Mutating a nanobody against a Sel1 repeat protein

The target is a Sel1 repeat family protein from Zooshikella.

Target sequence: MNTTYDAVLDKAKSAYESNDIENAIALFTYLAQKGVAKACHYLGIIYSFGDGVLRDEQRAEKWQKMLIDILQRHSDDGDTDAMYELAKHYLHGDFVIRNGNKAKTLFFNAANRHHAGAQFQLAMLYKVGTNSCPADHDLYLYWLMKAAYNLQAEAMYYYGLELMRSNKKQASEWFIQEARMKGFWLADFV

Starting nanobody, numbered sequentially rather than by an antibody scheme: EVQLVESGGGLVQPGGSLRLSCAASGRTISTGDLGWYRQAPGKGRELVAGINPSGSITGYADSVKGRFTISRDNAKNTLYLQMNSLRPEDTAVYYCAFLDRQLDSGGYSRFQYWGQGTLVTVSS

The predicted pose of the binder on its target:
């Protein structure tokens, strides 16, 4: 995310969440024209659900396509947040044709460049297994540990559970408490 | 805009049951985590139960484990809390909460959207 536009994005999100939809649309449109992918995502939601405007499926679709185009360009330029977001779209088929191989490649590239969310997603691919990514418990634990030490909240919780199974109670409790402090709700119940 | 509206609260005798519902509008809940919080008079808000998008993972506070059941119906865009064997200490305003994972950039956020709450009073 470009720090020049982060303050404007925060204002746009605040306007949206306080139901100042006209201001939110204006700010998101400005940001989208500057290549801020998340602004396109919000605009797609606004028009898809008719949040304070008349529902407009064609306009929503145009913003969704622009979102994918921006993520693709930033991903090609090495932006790991863009790689991660684009990978989620391909994993689930959101606004693109589903492609598990492309999703795995994008997660892998972002994970190797220290993106915490991508490290966790890659761990989950190895835990569950897919046609594109056969299950592999050793690779699951490897990437789970990388994500947990990179302070990804879900990974910290699950890695804490693995440490408990290995009778490393003190370390386990630290990781679960950190997941709780970061807001992962399952950690509130341990 | 996202709206969460709780219903099903009321006065019930100890040992009784209530079923709370939370109807969501303006957003599908299928993309996120849901939770029930409660706030007793003079106390802080506490997470009572949580459930992931598919419903395959749930969590409960120790004080309600075995008595309360959280569930979701994504087709009806609704969250539920079945409360059995109610006790006076369960008296609180109960709030529905939602975290939309589609808007999360790879970190994890606290619950973003909240209902107005529904009062549950357990008294003889």
């Amino acid at each position: 995310m470009n720090t020049t536009y982060d303050a404007v994005l925060d204002k746009a999100k605040s306007a949206y969440e306080s139901n100042d939809i006209e201001n939110a649309i204006a700010l998101f449109t400005y940001l989208a024209q500057k290549g801020v992918a998340k602004a396109c995502h919000y605009l797609g939601i606004i028009y898809s659900f008719g949040d304070g405007v008349l529902r407009d499926e064609q306009r929503a679709e145009k913003w969704q396509k622009m979102l994918i185009d921006i993520l693709q360009r930033h991903s090609d330029d090495g932006d790991t947040d863009a790689m991660y977001e684009l990978a989620k779209h391909y994993l689930h088929g959101d606004f693109v044709i589903r492609n598990g191989n492309k999703a795995k490649t994008l997660f892998f590239n972002a994970a190797n460049r220290h993106h915490a969310g991508a490290q966790f997603q890659l761990a989950m691919l190895y835990k569950v297994g897919t046609n594109s990514c056969p299950a592999d418990h050793d690779l699951y634990l490897y990437w789970l540990m990388k994500a947990a030490y990179n302070l990804q909240a879900e990974a910290m919780y699950y890695y804490g559970l693995e440490l408990m199974r290995s009778n490393k109670k003190q370390a386990s409790e630290w990781f679960i408490q950190e997941a709780r402090m970061k807001g992962f709700w399952l950690a509130d119940f341990v | 805009e996202v709206q969460l509206v709780e219903s099903g609260g009321g006065l019930v005798q100890p040992g009784g049951s209530l079923r709370l519902s939370c109807a969501a509008s303006g957003r599908t809940i299928s993309t996120g985590d849901l939770g029930w919080y409660r706030q007793a008079p003079g106390k802080g808000r506490e997470l009572v139960a949580g459930i992931n998008p598919s419903g395959s993972i749930t969590g409960y506070a120790d004080s309600v484990k075995g008595r309360f059941t959280i569930s979701r119906d994504n087709a009806k865009n609704t969250l539920y809390l079945q409360m059995n064997s109610l006790r006076p200490e369960d008296t609180a305003v109960y709030y529905c909460a939602f975290l939309d994972r589609q808007l999360d950039s790879g970190g994890y956020s606290r619950f973003q959207y909240w209902g107005q709450g529904t009062l549950v009073t357990v008294s003889s």

All structures here are computer models, and the effects on binding are predicted from them, not measured.

The first step applies Ile57Trp/Leu103Val to the starting nanobody, and the variant is predicted to bind much more weakly. In the parent sequence, Ile57 in CDR2 rests against target Leu186, and Leu103 in CDR3 against target Tyr42. The variant cannot be placed reliably on the target. Tryptophan may be too bulky or valine too short, but their effects cannot be separated, and neither is kept.

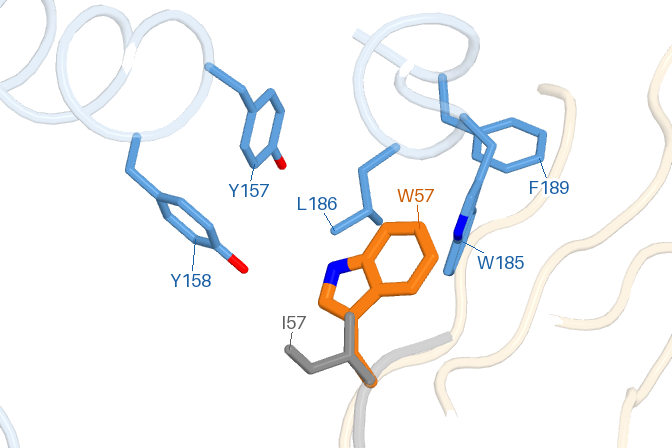
Ile57Trp is laid onto the parent's pose near target Tyr158, Trp185 and Leu186, with the old side chain gray, the new one orange and target residues blue. Dashes in these pictures mark polar contacts in a single prediction; only those that persist from model to model count as bonds in the text.

Step two, Gly26Ser/Ile57Val, is computed to be favorable. Position 26 in CDR1 only grazes target Phe49 and Asp51 with either residue, and valine preserves the hydrophobic contact with target Leu186. Elsewhere, binder Tyr108 loses a hydrogen bond to target Trp185. These contacts do not explain the gain, and neither mutation can be credited alone. Both enter the parent sequence.

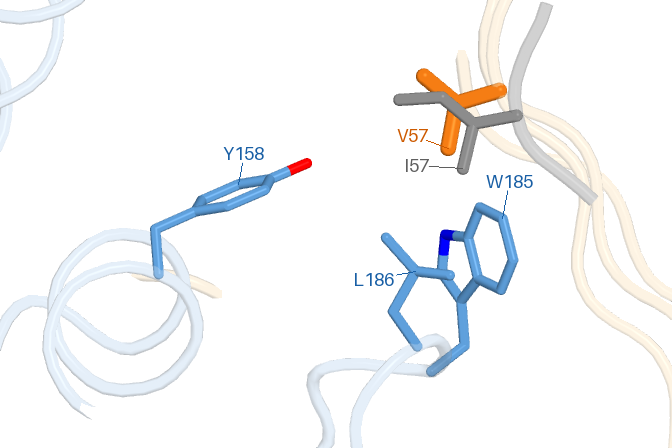
Ile57Val is shown with target Tyr158, Trp185 and Leu186.

With Leu103Lys/Gly106Glu in CDR3, the nanobody is predicted to bind far more weakly. Leu103 lies against target His41 and Tyr42, whereas lysine merely brushes target Lys13 and Lys38. Gly106 sits lightly beside target Tyr84, His115, Gly117 and Gln152, and glutamate finds no lasting partner. Repulsion between lysines and the loss of glycine's compactness could both contribute. The parent sequence stands.

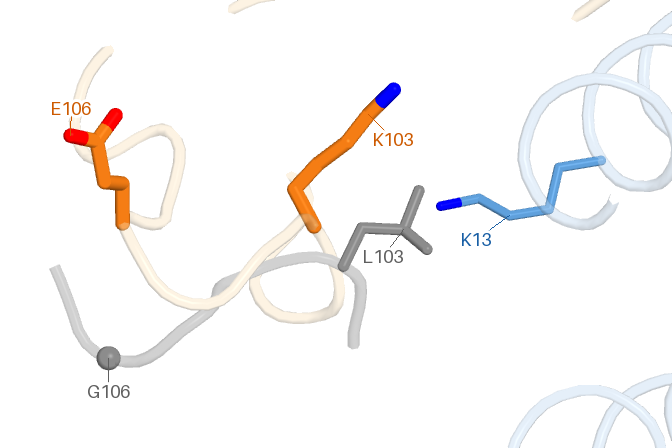
Leu103Lys/Gly106Glu is shown with target Lys13, the old binder laid onto the new pose.

Gly59Phe in CDR2 is computed to be strongly unfavorable and is dropped. The glycine lies just within reach of target Trp185, Leu186 and Phe189. Such a hydrophobic patch might seem to invite an aromatic ring, but the variant has no dependable binding position, which suggests that there is too little room.

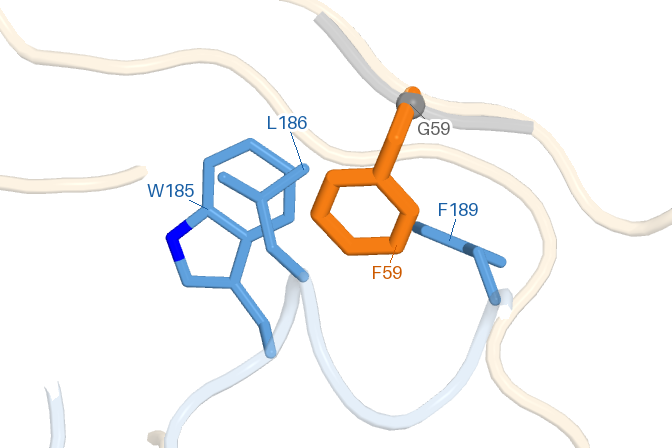
Gly59Phe is overlaid on the parent's pose beside target Trp185, Leu186 and Phe189.

The next step, Gly50Leu, also in CDR2, gives a variant predicted to bind much more weakly. Gly50 makes glancing contact with target Trp185 and Phe189, and with leucine the modelled complex becomes uncertain. Having no side chain here may let the target's rings settle against neighboring binder residues. Glycine stays.

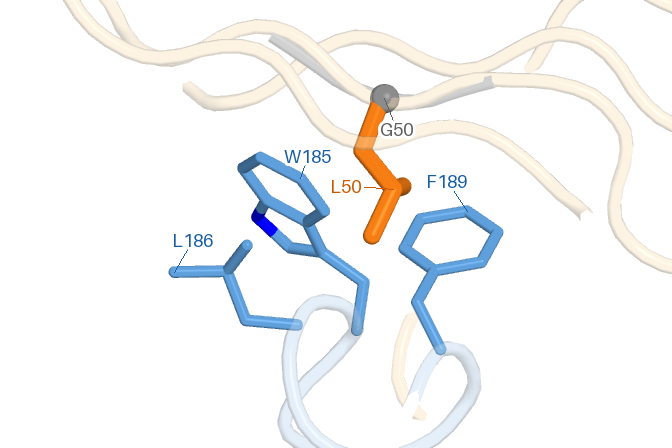
Gly50Leu is placed on the parent's pose with target Trp185, Leu186 and Phe189.

Ser26Gln/Asp33Tyr changes CDR1 at both ends and is computed to be highly unfavorable. Ser26 only skims target Phe49 and Asp51, while Asp33 sits against target Trp185. No trustworthy arrangement emerges for the variant. Tyrosine could crowd the tryptophan, although the glutamine may share the blame, and both are discarded.

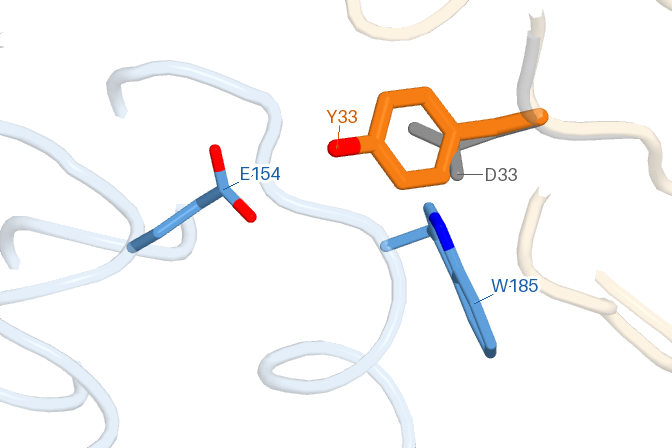
Asp33Tyr is laid onto the parent's pose near target Glu154 and Trp185.

With Gln102Phe in CDR3, the nanobody is predicted to bind far more tightly. Glutamine makes only faint contact with target His41, Glu85 and Asp94, but phenylalanine nestles among the helical target residues Lys38, His41, Leu67 and Glu85. The ring probably fills space that the polar amide uses poorly. Even charged neighbors can suit it, since lysine and glutamate have nonpolar stems.

Other contacts shift too. Binder Ser26 gains a backbone hydrogen bond to target Tyr16, binder Thr28 meets target Ile45, and binder Leu103 trades target His41 for Lys38. Binder Glu1 gives up its backbone hydrogen bond to target Tyr16, and binder Leu47 leaves target Asp188. Phe102 joins Ser26 and Val57 in the parent sequence.

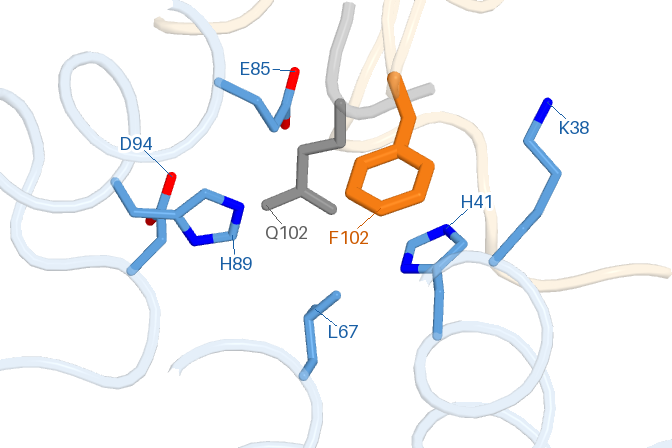
Gln102Phe is shown among target Lys38, His41, Leu67, Glu85, His89 and Asp94.

At the adjacent position, Arg101Tyr is computed to be strongly unfavorable. Arg101 forms a salt bridge with target Glu154 and a backbone hydrogen bond with target Lys88. The variant's placement is too uncertain to reveal new contacts, but a neutral ring cannot replace the charge pair, which is a likely reason for the loss. Arginine is retained.

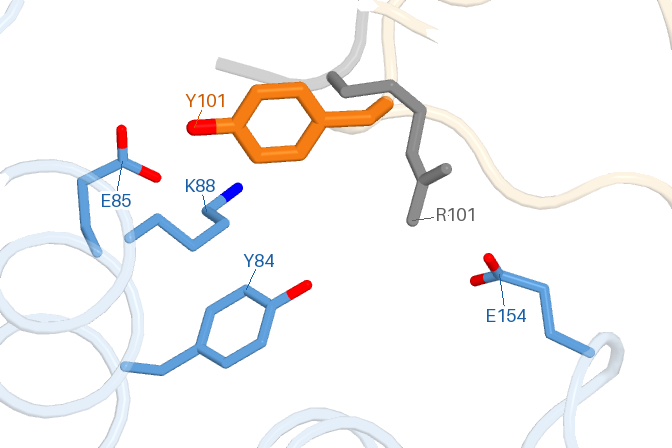
Arg101Tyr is overlaid on the parent's pose with target Tyr84, Glu85, Lys88 and Glu154.

Ile51Asn in CDR2 yields a nanobody predicted to bind much more weakly, and it is set aside. Either residue hardly reaches target Trp185, so the effect is probably indirect, perhaps through poorer support of the loop. Binder Asp33 moves near the like-charged target Glu154, and binder Ser105 loses its hydrogen bonds to target Asp81 and His115. A new contact between binder Val57 and target Tyr158 evidently does not compensate.

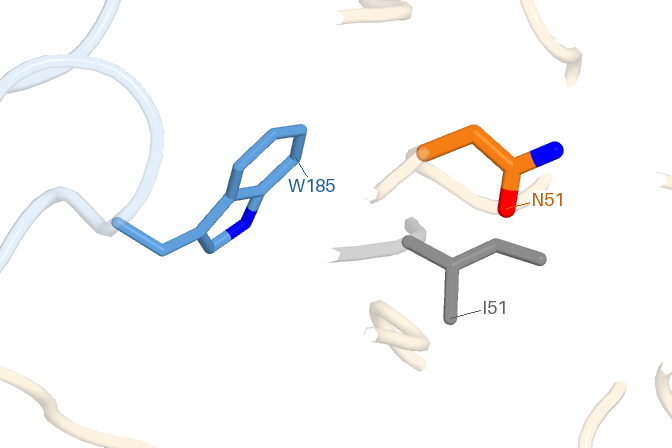
Ile51Asn is shown beside target Trp185.

For Thr28Asp in CDR1, the computed effect is very unfavorable. Threonine leans on target Ile45, while aspartate loses that contact and only brushes target Phe49. A carboxylate is probably a poor match for this nonpolar surface. Binder Arg27 takes over at target Ile45, but binder Ser26, Phe102 and Ser105 lose contacts with target Tyr16, Lys38 and Asp81, respectively. The parent sequence is unchanged.

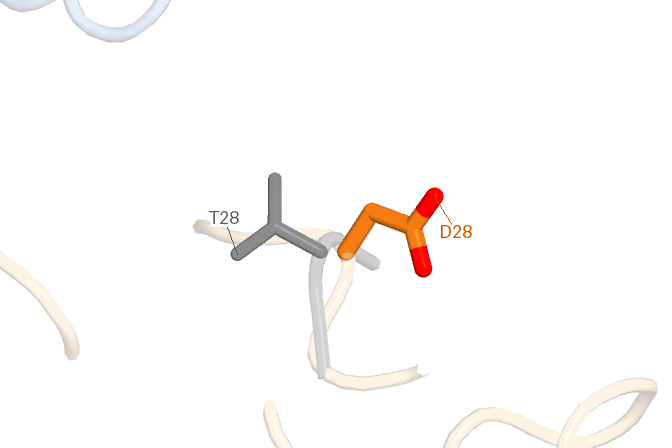
Thr28Asp is shown with the old binder laid onto the new pose and no target residue near enough to draw.

The Tyr108Trp variant, altered in CDR3, is predicted to bind far more weakly. Tyrosine fits against target Ala153, Glu154, Gly183 and Phe184 and hydrogen bonds to target Trp185. Tryptophan exchanges all of this for contact with target Lys182, and the salt bridge from binder Asp104 to target Lys88 also disappears. The site seems to suit tyrosine's particular size and hydroxyl group, and tyrosine stays.

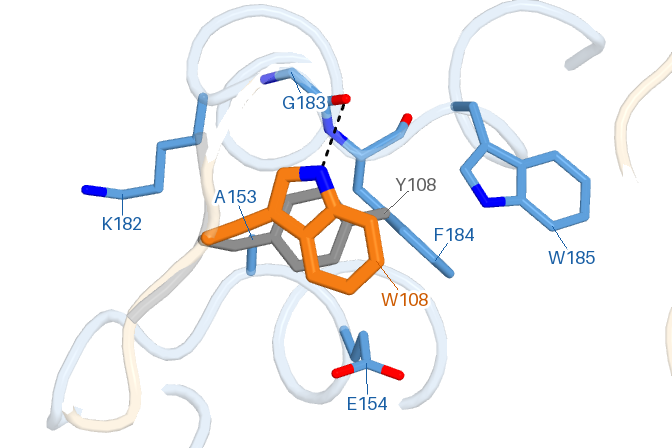
Tyr108Trp is shown with target Ala153, Glu154 and Lys182 through Trp185.

Thr31Leu in CDR1 is computed to be highly unfavorable and is not kept. Threonine scarcely meets target His41, whereas leucine presses against target Asp94. Binder Gln3 and Asp100 gain contacts with target Phe49 and His41, respectively, but binder Ser26, Thr28 and Leu103 lose theirs with target Tyr16, Ile45 and Lys38. The larger side chain may shift the binder, creating new contacts at the expense of better ones.

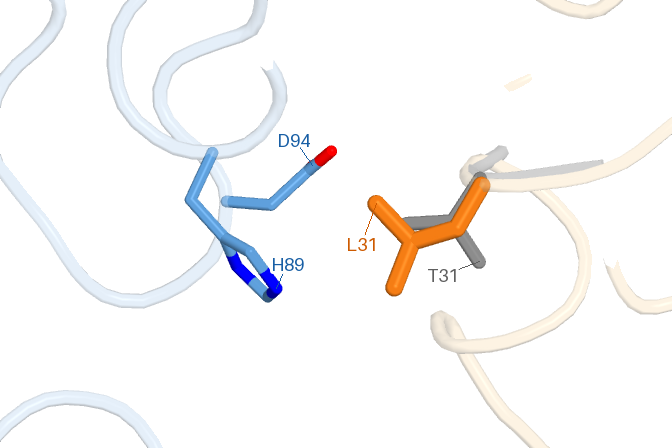
Thr31Leu is shown near target His89 and Asp94, the old binder laid onto the new pose.

With Ser105Asp in CDR3, the design is predicted to bind much more weakly. Serine hydrogen bonds to target Asp81 and has a backbone hydrogen bond to target His115. Aspartate loses both and remains only marginally in touch with target Asp81, plausibly because the carboxylates repel. Serine remains in the parent sequence.

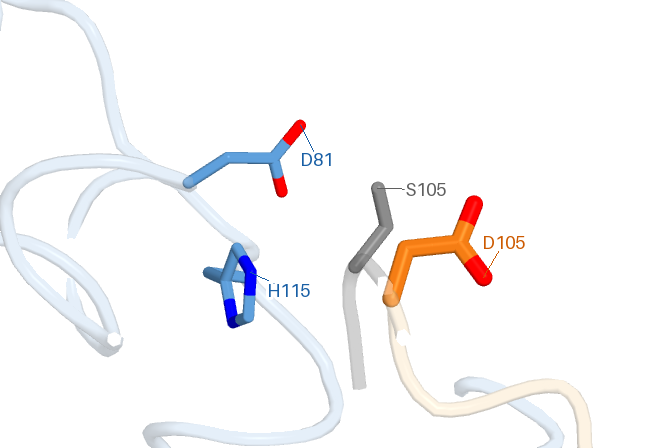
Ser105Asp is shown with target Asp81 and His115.

The next step, Tyr108Ile/Phe111Gly, is computed to be strongly unfavorable and is rejected. It removes from CDR3 both the tyrosine that hydrogen bonds to target Trp185 and the phenylalanine that lies against it, and no reliable complex results. Stripping aromatic surface from this region is a likely cause, though the share of each mutation is unknown.

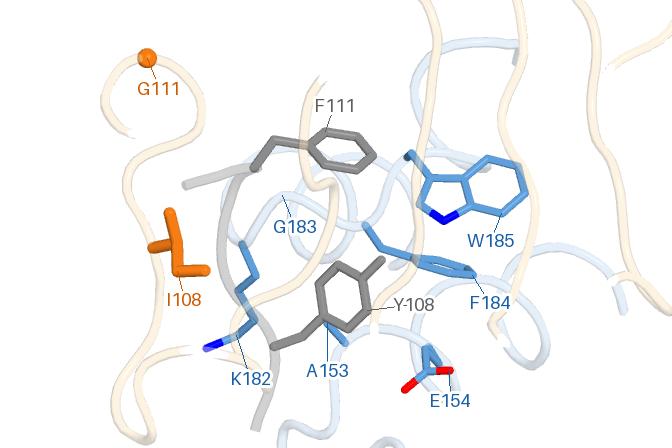
Tyr108Ile/Phe111Gly is laid onto the parent's pose with target Ala153, Glu154 and Lys182 through Trp185.

The Ser105Asn variant is predicted to bind about as tightly as the parent sequence. Asparagine rests against target Asp81, keeps the backbone hydrogen bond to target His115 and adds another to target Glu85. Meanwhile, binder Phe102 trades target Lys38 and Glu85 for His89 and Phe95, and binder Thr28 leaves target Ile45. Since asparagine and aspartate are similar in size, charge is the likelier problem with Ser105Asp. With no clear gain, serine is kept.

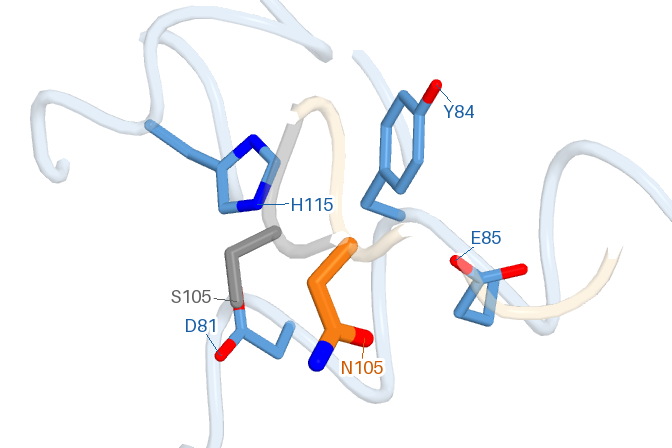
Ser105Asn is shown with target Asp81, Tyr84, Glu85 and His115.

Asp104Glu in CDR3 is computed to be very unfavorable. Aspartate forms a salt bridge with target Lys88 despite lying near the negative target Glu85. Glutamate has the same charge but loses the bridge and only grazes target Tyr84. Backbone hydrogen bonds involving binder Ser26, Arg101 and Ser105 also vanish, although binder Arg110 gains a salt bridge to target Asp188. The extra methylene appears to misplace the charge, and the mutation is dropped.

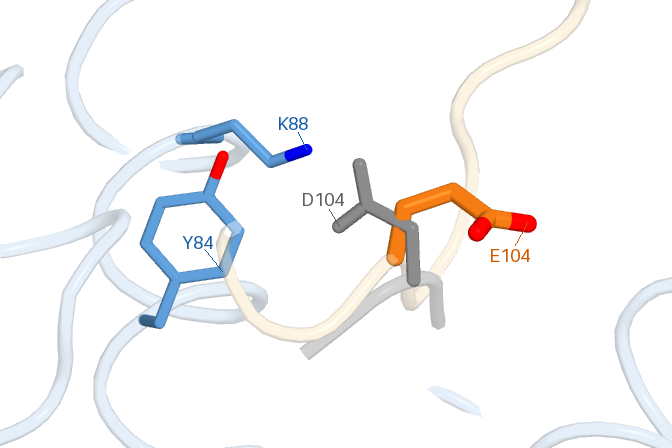
Asp104Glu is shown with target Tyr84 and Lys88.

With Asp104Asn at the same position, the nanobody is predicted to bind far more weakly. Asparagine preserves the length but removes the charge, and it holds no stable contact with the target. Binder Ser105 also loses its backbone hydrogen bond to target His115. Together with Asp104Glu, this suggests that both charge and reach matter, and aspartate stays.

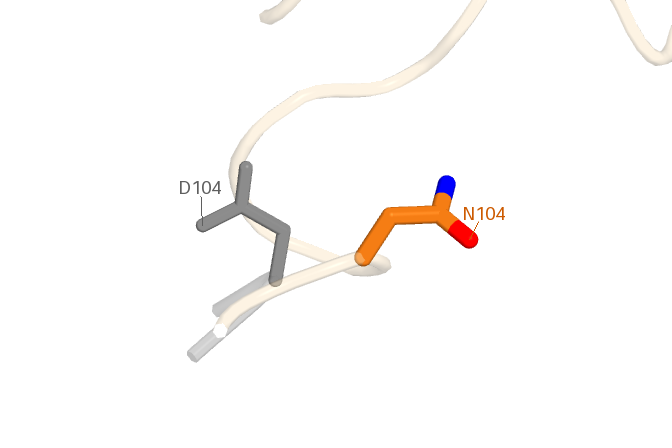
Asp104Asn is shown with the old binder laid onto the new pose and no target residue within drawing distance.

The best design overall carries Gly26Ser/Ile57Val/Gln102Phe. Its interface is modelled with confidence, and it is predicted to bind far more tightly than the starting nanobody.

Final sequence: EVQLVESGGGLVQPGGSLRLSCAASSRTISTGDLGWYRQAPGKGRELVAGINPSGSVTGYADSVKGRFTISRDNAKNTLYLQMNSLRPEDTAVYYCAFLDRFLDSGGYSRFQYWGQGTLVTVSS

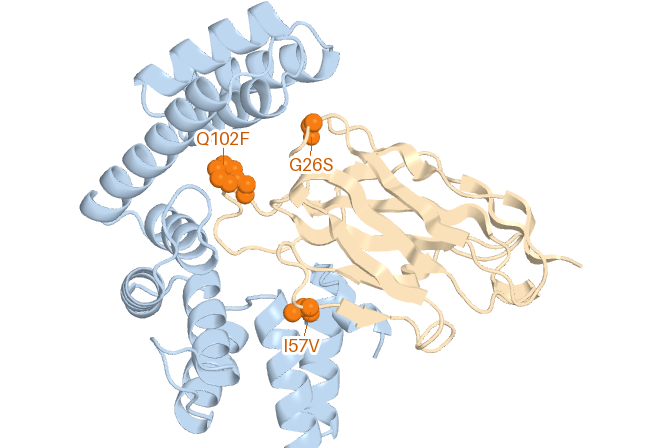
The whole final complex is shown with the target pale blue, the binder pale orange and the side chains that differ from the start as orange spheres.

Against this target, the predictions favor an interface carried mainly by CDR3. Binder position 102 benefits from phenylalanine against target Lys38, His41, Leu67 and Glu85, with the nonpolar binder Leu103 alongside. Binder Arg101 and Asp104 supply opposite charges for target Glu154 and Lys88, and position 105 suits a small, neutral, polar residue beside target Asp81. Binder Tyr108 and Phe111 provide aromatic surface around target Trp185, supported by binder Asp33 and Leu47, while binder Thr28 covers target Ile45. Binder Ser26 and Val57 are favored as a pair.

The predictions argue against bulky replacements for binder Gly50 and Gly59, acidic residues at positions 28 and 105, asparagine at 51 and leucine at 31. They also call for caution with seemingly conservative swaps at binder Asp104 and Tyr108, where the exact shape of the side chain appears to matter along with its chemistry.